Client: The target is a DUF370 domain-containing protein from a Clostridiaceae bacterium.

Target sequence: MDNTIFIRIGDSSVISLQRLIAIVDANSAPIRRMIQEARDRGTLIDTTYGKKTEAVLIMDSDHIILSSRDINQLNKTIDEAIKNKEEE

Starting nanobody, numbered sequentially along the chain: QVQLQESGGGLVQAGGSLRLSCTTSGFLSSLNLSSWFRQAPGEEREFVGAIGRDGRFTDYADSVKGRFTISRDNAKNTFYLQMNSLKTEDTAVYYCAKGRLIIRGGRQEGARYWGQGTQVTVSS

Modelled complex:
Amino acid sequence: MDNTIFIRIGDSSVISLQRLIAIVDANSAPIRRMIQEARDRGTLIDTTYGKKTEAVLIMDSDHIILSSRDINQLNKTIDEAIKNKEEE
Amino acid sequence: QVQLQESGGGLVQAGGSLRLSCTTSGFLSSLNLSSWFRQAPGEEREFVGAIGRDGRFTDYADSVKGRFTISRDNAKNTFYLQMNSLKTEDTAVYYCAKGRLIIRGGRQEGARYWGQGTQVTVSS
Repeated sequence: MDNTIFIRIGDSSVISLQRLIAIVDANSAPIRRMIQEARDRGTLIDTTYGKKTEAVLIMDSDHIILSSRDINQLNKTIDEAIKNKEEE
Repeated sequence: QVQLQESGGGLVQAGGSLRLSCTTSGFLSSLNLSSWFRQAPGEEREFVGAIGRDGRFTDYADSVKGRFTISRDNAKNTFYLQMNSLKTEDTAVYYCAKGRLIIRGGRQEGARYWGQGTQVTVSS
């Protein structure tokens, strides 16, 4: 049984830290194309609820997750969750 | 306490091979992504390659594709960089890293947890 850590990345959205590969800023044409392709394939998870996409999380399951939180906000949340786990 | 430790660096002739190891401990061993970066004197640290915990995700810098291979042994909490067909421009300090990659503007800017580095020198 693994020590899965779930990270809240939006109002009602959580991810498994152990499935996270990369966090990418959303402000380039290649990333916009990646988003559209994932939408067409059904591998897009949109947690922005209509807000601007600031970052994309790449998962090891080939899904990508759209976030209205930027890289800095996501890193802060994830780093805090890891720190809390290490202190247990 | 050291949570990532590189080993296997050294001097090698061009055309030769070298295998680097990175041993992890503690919570870092459970993080998905294992990656290698390198830094030559006077240059910025650059991404070399990465592998996911189950081995399905891999990525390599164009400059090393076909020559370098990343592998892992999850039971030993160790991952490796096999470097073949080495060139003098591969000379650098090599760093192992754990945790998610951060990519801005199409460039891998780094990972969250780093080793201390091991020197690789390729002589002509």

Consultant: All structures and binding changes here are computed predictions, with no experimental test behind them.

Client: The first round pairs R100F with I102L in the binder's CDR3. What happens?

Consultant: Computed binding stays about level, so the starting design remains our reference, the best so far. Binder R100 packs against target L20, I23 and I78, hydrogen-bonds to N75 and forms a salt bridge with D79. Phenylalanine trades those polar links for packing on target L17 and I21. At binder position 102, leucine keeps target I23 but loses I71. Gains and losses may cancel, though the mutations cannot be judged separately.

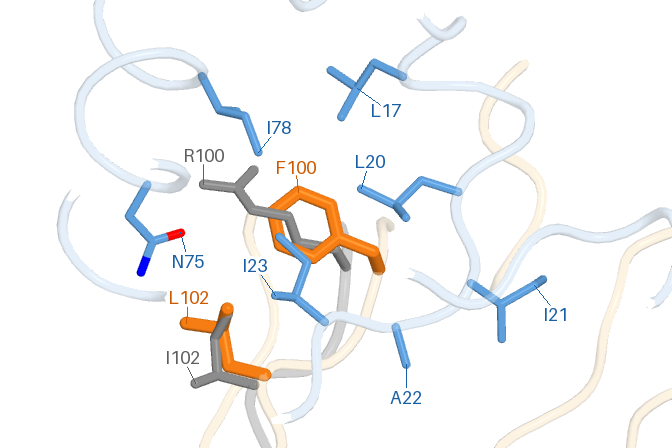
R100F and I102L near target L17, L20, I23 and I78, with old side chains gray, new ones orange and target residues blue. Here and below, any dashes link polar atoms that lie close in one sampled model; the text counts only contacts that most of the models share.

Client: What about N32H in CDR1?

Consultant: The modelled interaction gets weaker. Binder N32 rests against target Q18 and hydrogen-bonds to its backbone and to D60. The histidine variant cannot be placed reliably, so it is only an inference that the larger ring fails to reproduce those bonds.

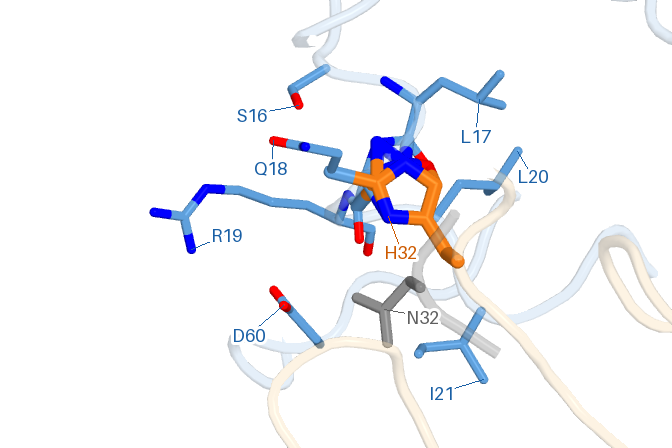
N32H beside target Q18, R19 and D60.

Client: And R100F together with R104T, both in CDR3?

Consultant: There is little change in computed binding, and the reference stands. Phenylalanine again exchanges polar links for wider hydrophobic contact. Binder R104 lies against target I71 and hydrogen-bonds to N72, whereas threonine touches D25 instead. Nearby, binder L101 and I103 gain contact with target A22, while binder I102 loses target I23. Neither mutation is isolated here.

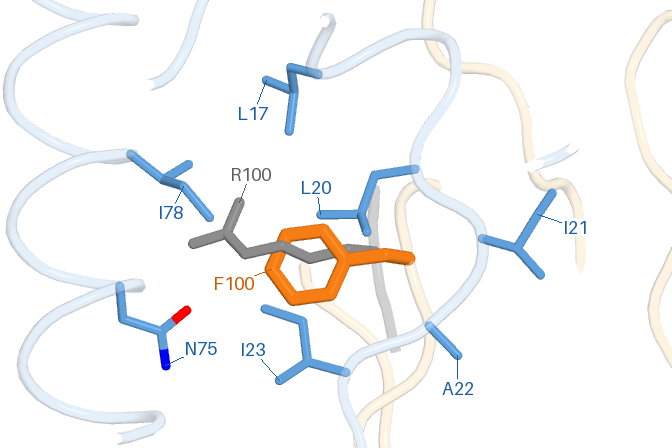
R100F among target L17, L20, I21, I23 and I78.

Client: How does D54N in CDR2 fare?

Consultant: Computed binding goes up, and this becomes the reference. Binder D54 sits close to target D60, putting negative charges together. Asparagine is similar in size but neutral, and only grazes D60. The benefit probably comes from removing repulsion, which can help even without adding a bond.

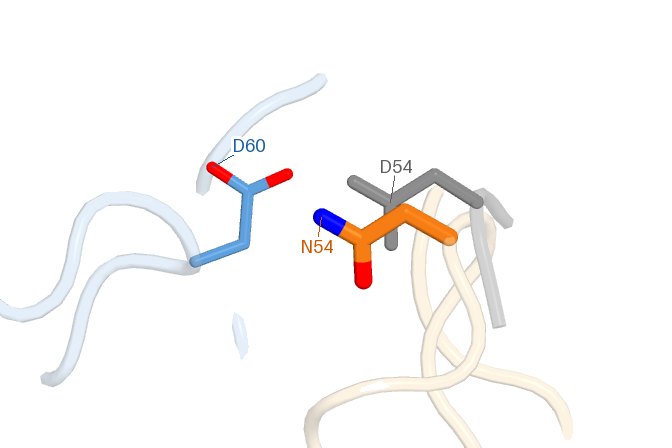
D54N next to target D60.

Client: What does R100L do in CDR3?

Consultant: It makes the modelled interaction much weaker. The binder's arginine offers both a hydrocarbon stem for target L20, I23 and I78 and a charged tip for N75 and D79. The leucine variant has no dependable bound arrangement, so the contacts do not explain why it fares so poorly at a largely hydrophobic site.

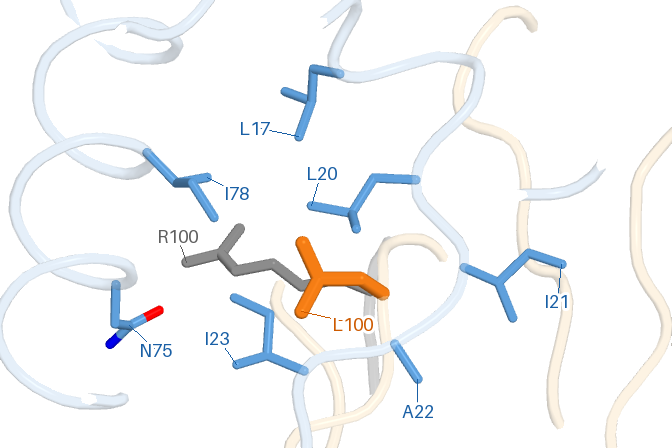
R100L with target L20, I23, N75 and I78.

Client: How about F27Q in CDR1?

Consultant: Computed binding goes down sharply. In the reference, binder F27 lies against target I5, I82 and K85. Glutamine's placement is uncertain, but a flexible polar side chain is plausibly a poor substitute for a ring covering those isoleucines.

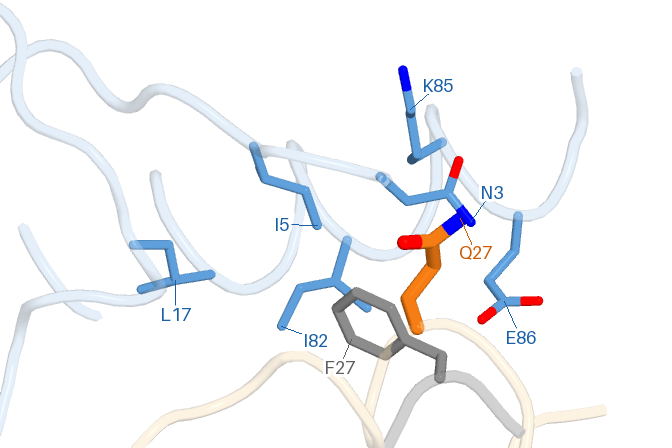
F27Q near target I5, I82 and K85.

Client: The next round combines R56Y in CDR2 with G105S in CDR3. What is the result?

Consultant: The pair weakens the modelled interaction. Binder R56 hydrogen-bonds to the backbone of target D60, and the backbone of binder G105 bonds to target D25. Tyrosine might miss the former bond, or serine might restrict a loop shape that glycine allows. Without a trustworthy structure or separate variants, neither can take the blame.

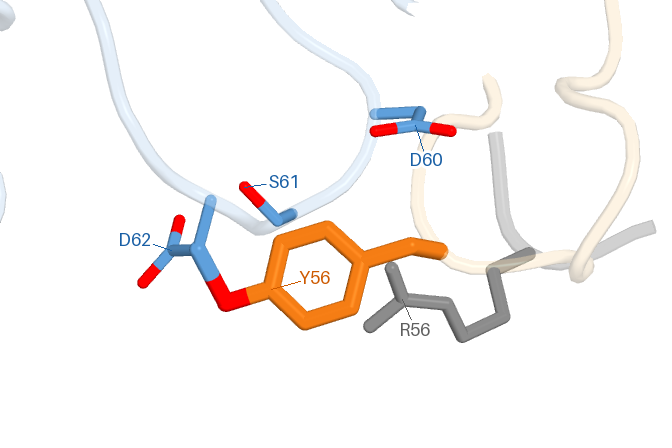
R56Y alongside target D60, S61 and D62.

Client: And F27W in CDR1 with I103L in CDR3?

Consultant: Computed binding goes down. Tryptophan keeps target I82 and reaches E86, but gives up I5 and K85. Leucine preserves the binder's backbone hydrogen bonds to target I23 and D25 and its packing on V24. However, binder I102 loses target I23, and binder G105 loses its bond to target D25. Either mutation could contribute.

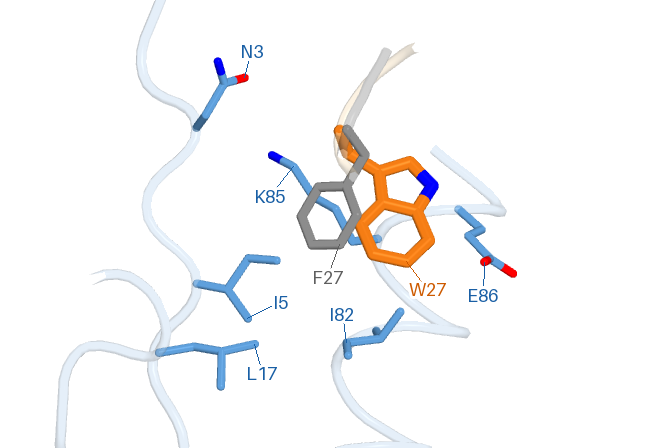
F27W with target I5, I82, K85 and E86.

Client: What does I103L do alone?

Consultant: The modelled interaction gets weaker here too. Binder I103 pairs its backbone with the target strand at I23 and D25 and touches V24; this time leucine holds no consistent contact. Binder L101 also loses its backbone bonds to target I21 and I23. Isoleucine branches next to the backbone and favors extended strands, so it may support this pairing better. Leucine does keep the pairing in the previous round, so the extent of disruption is uncertain.

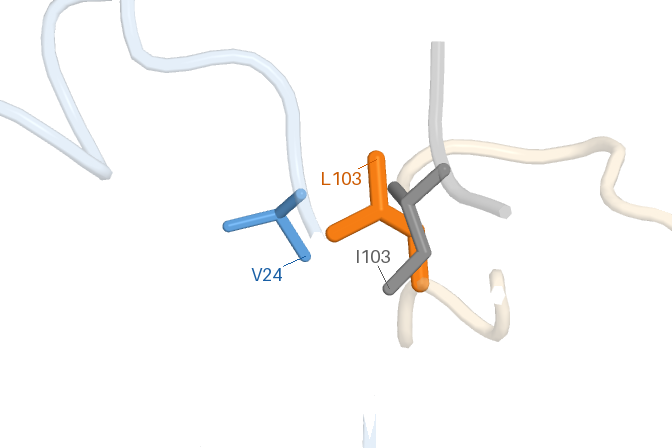
I103L near target V24, with the old binder laid onto the new pose.

Client: What follows from R104D, the adjacent CDR3 position?

Consultant: Computed binding drops. The binder loses arginine's packing on target I71 and its hydrogen bond to N72, while aspartate lands near target D25, where like charges probably repel. The bond from binder G105 to that same aspartate also disappears.

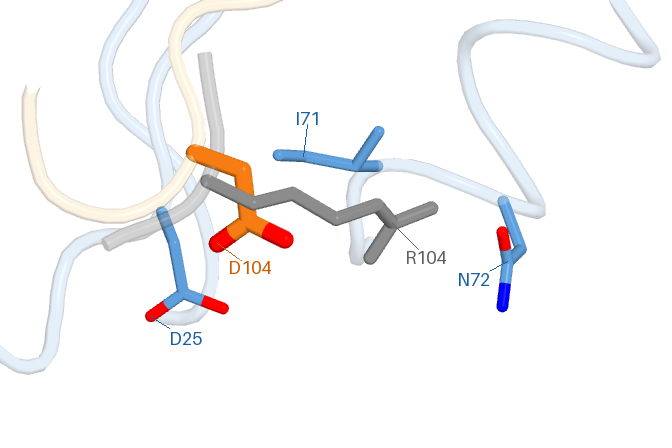
R104D among target D25, I71 and N72.

Client: And R104Y?

Consultant: This also gives a weaker modelled interaction. Tyrosine finds no lasting contact to replace those with target I71 and N72, and binder G105 again loses its bond. Since tyrosine is neutral, repulsion cannot account for both results. Arginine's reach and hydrogen bonding seem useful here.

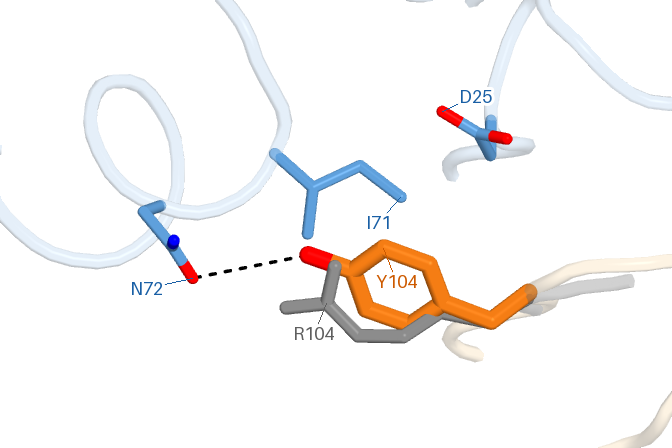
R104Y among target D25, I71 and N72.

Client: What happens with R100V in CDR3?

Consultant: Computed binding goes up by a large margin, and R100V joins D54N in the reference. Valine keeps target L20 and I23 and adds A22, giving up arginine's contacts with N75, I78 and D79. The salt bridge is therefore dispensable in the model. A compact side chain branched next to the backbone may fit closely against the target strand while keeping CDR3 extended. Hydrophobicity alone cannot explain it, given the steep loss with leucine and the level results of the phenylalanine pairs.

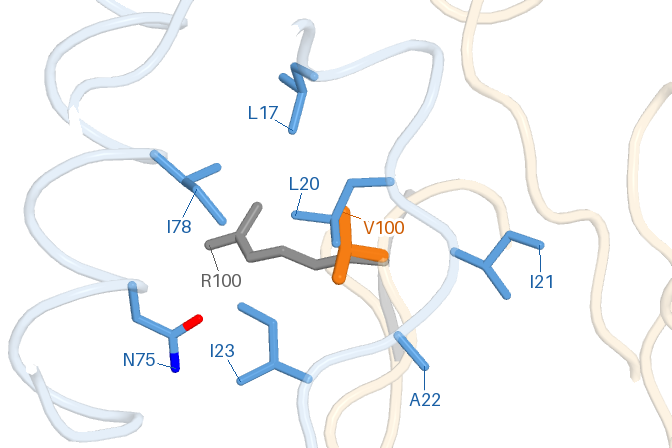
R100V with target L20, A22, I23, N75 and I78.

Client: How do S29T in CDR1 and F57Y in CDR2 fare together?

Consultant: The modelled interaction gets stronger, and both enter the reference. Binder position 29 has no consistent target contact as either serine or threonine. At position 57, tyrosine retains the ring's contact with target I21 and extends to I58. That makes F57Y the likelier contributor, though this round cannot separate them.

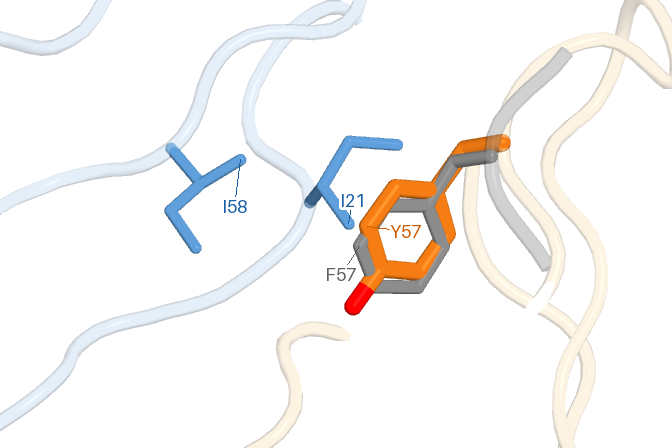
F57Y beside target I21 and I58.

Client: What if Y57F restores the phenylalanine while binder T29 stays?

Consultant: Computed binding goes down, so the reference keeps tyrosine. Phenylalanine still touches target I21 but no longer reaches I58. This isolates a benefit from tyrosine, probably through the extra reach of its hydroxyl, since no hydrogen bond to the target appears. Whether S29T adds anything remains open.

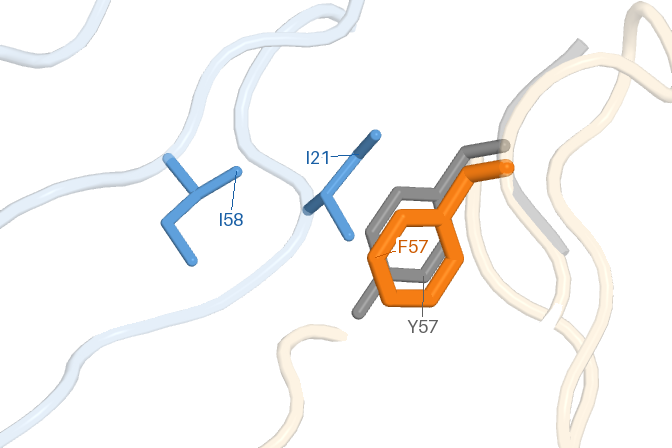
Y57F beside target I21 and I58.

Client: What about R53S in CDR2?

Consultant: The modelled interaction is essentially unchanged, and the reference retains arginine. Neither side chain engages the target steadily, which may be why such a change in size and charge matters so little.

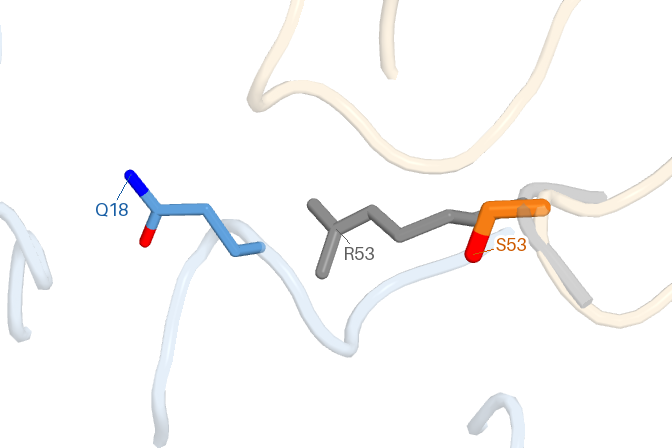
R53S near target Q18.

Client: And its neighbor, G52S?

Consultant: Computed binding rises, and the mutation is carried into the reference. Binder G52 hardly reaches target I21, whereas serine packs against it. A hydrogen bond also appears between binder S30 and target Q18. The small side chain may fill spare room at the interface, with some help from that CDR1 adjustment.

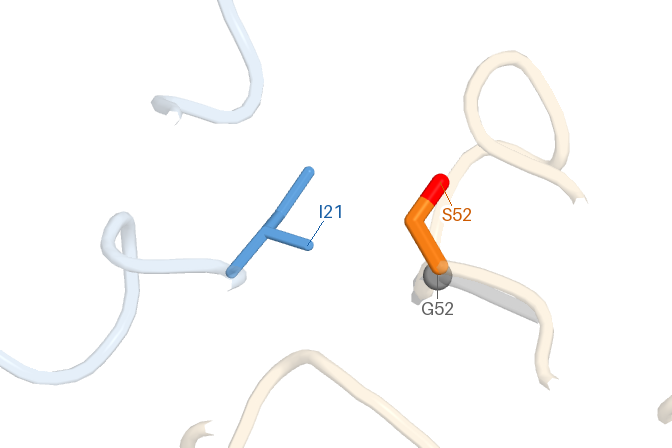
G52S next to target I21.

Client: How does I102F in CDR3 compare?

Consultant: The modelled interaction gets weaker, so isoleucine stays. Phenylalanine keeps target I23 and I71 and adds N75, and binder R112 gains packing on target D79. Yet binder G105 loses its backbone bond to target D25. The bulkier ring may shift the loop enough to outweigh the added contact.

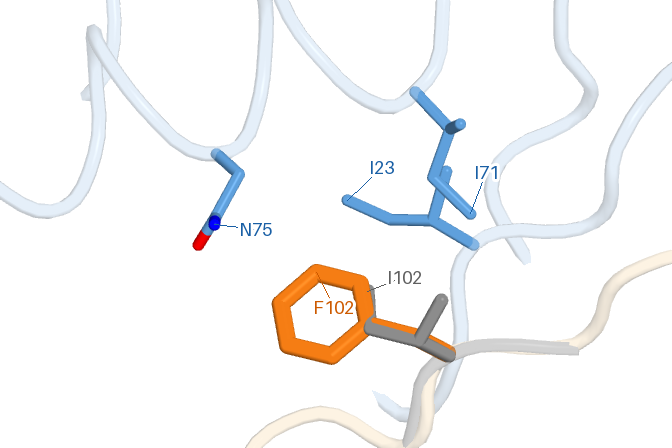
I102F among target I23, I71 and N75.

Client: Which design is best overall?

Consultant: The one carrying S29T, G52S, D54N, F57Y and R100V. Its computed binding is far stronger than the starting design's, and its interface is predicted with confidence.

Final sequence: QVQLQESGGGLVQAGGSLRLSCTTSGFLTSLNLSSWFRQAPGEEREFVGAISRNGRYTDYADSVKGRFTISRDNAKNTFYLQMNSLKTEDTAVYYCAKGVLIIRGGRQEGARYWGQGTQVTVSS

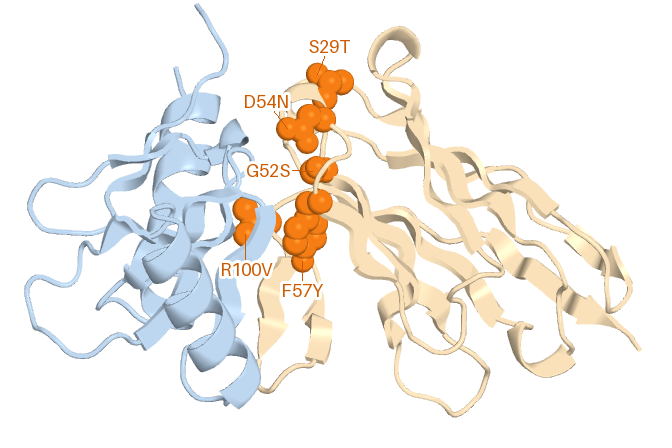
The whole final complex, with the target pale blue, the binder pale orange and side chains that differ from the start as orange spheres.

Client: What does this target want from a binder?

Consultant: The predictions favor a CDR3 that runs along the target strand from I21 to D25, held by backbone bonds from binder L101, I103 and G105. Around that pairing, they prefer compact valine at binder position 100, isoleucines at 102 and 103, and arginine at 104 reaching target I71 and N72. Binder R112 supplies a salt bridge to target D79, although no round varies it.

In CDR2, they favor a small serine at 52 against target I21, tyrosine at 57 spanning target I21 and I58, and neutral asparagine at 54. In CDR1, they favor phenylalanine at 27 against target I5, and asparagine at 32 bonding to target Q18 and D60.

The models argue against negative charges near target D25 or D60, glutamine at binder position 27, histidine at 32, and leucine at 100 or 103. They also disfavor phenylalanine at 102 and tyrosine at 104, each accompanied by loss of the binder's G105 bond. Along this strand, predicted binding seems to depend more on a side chain's shape than on how much hydrophobic surface it offers.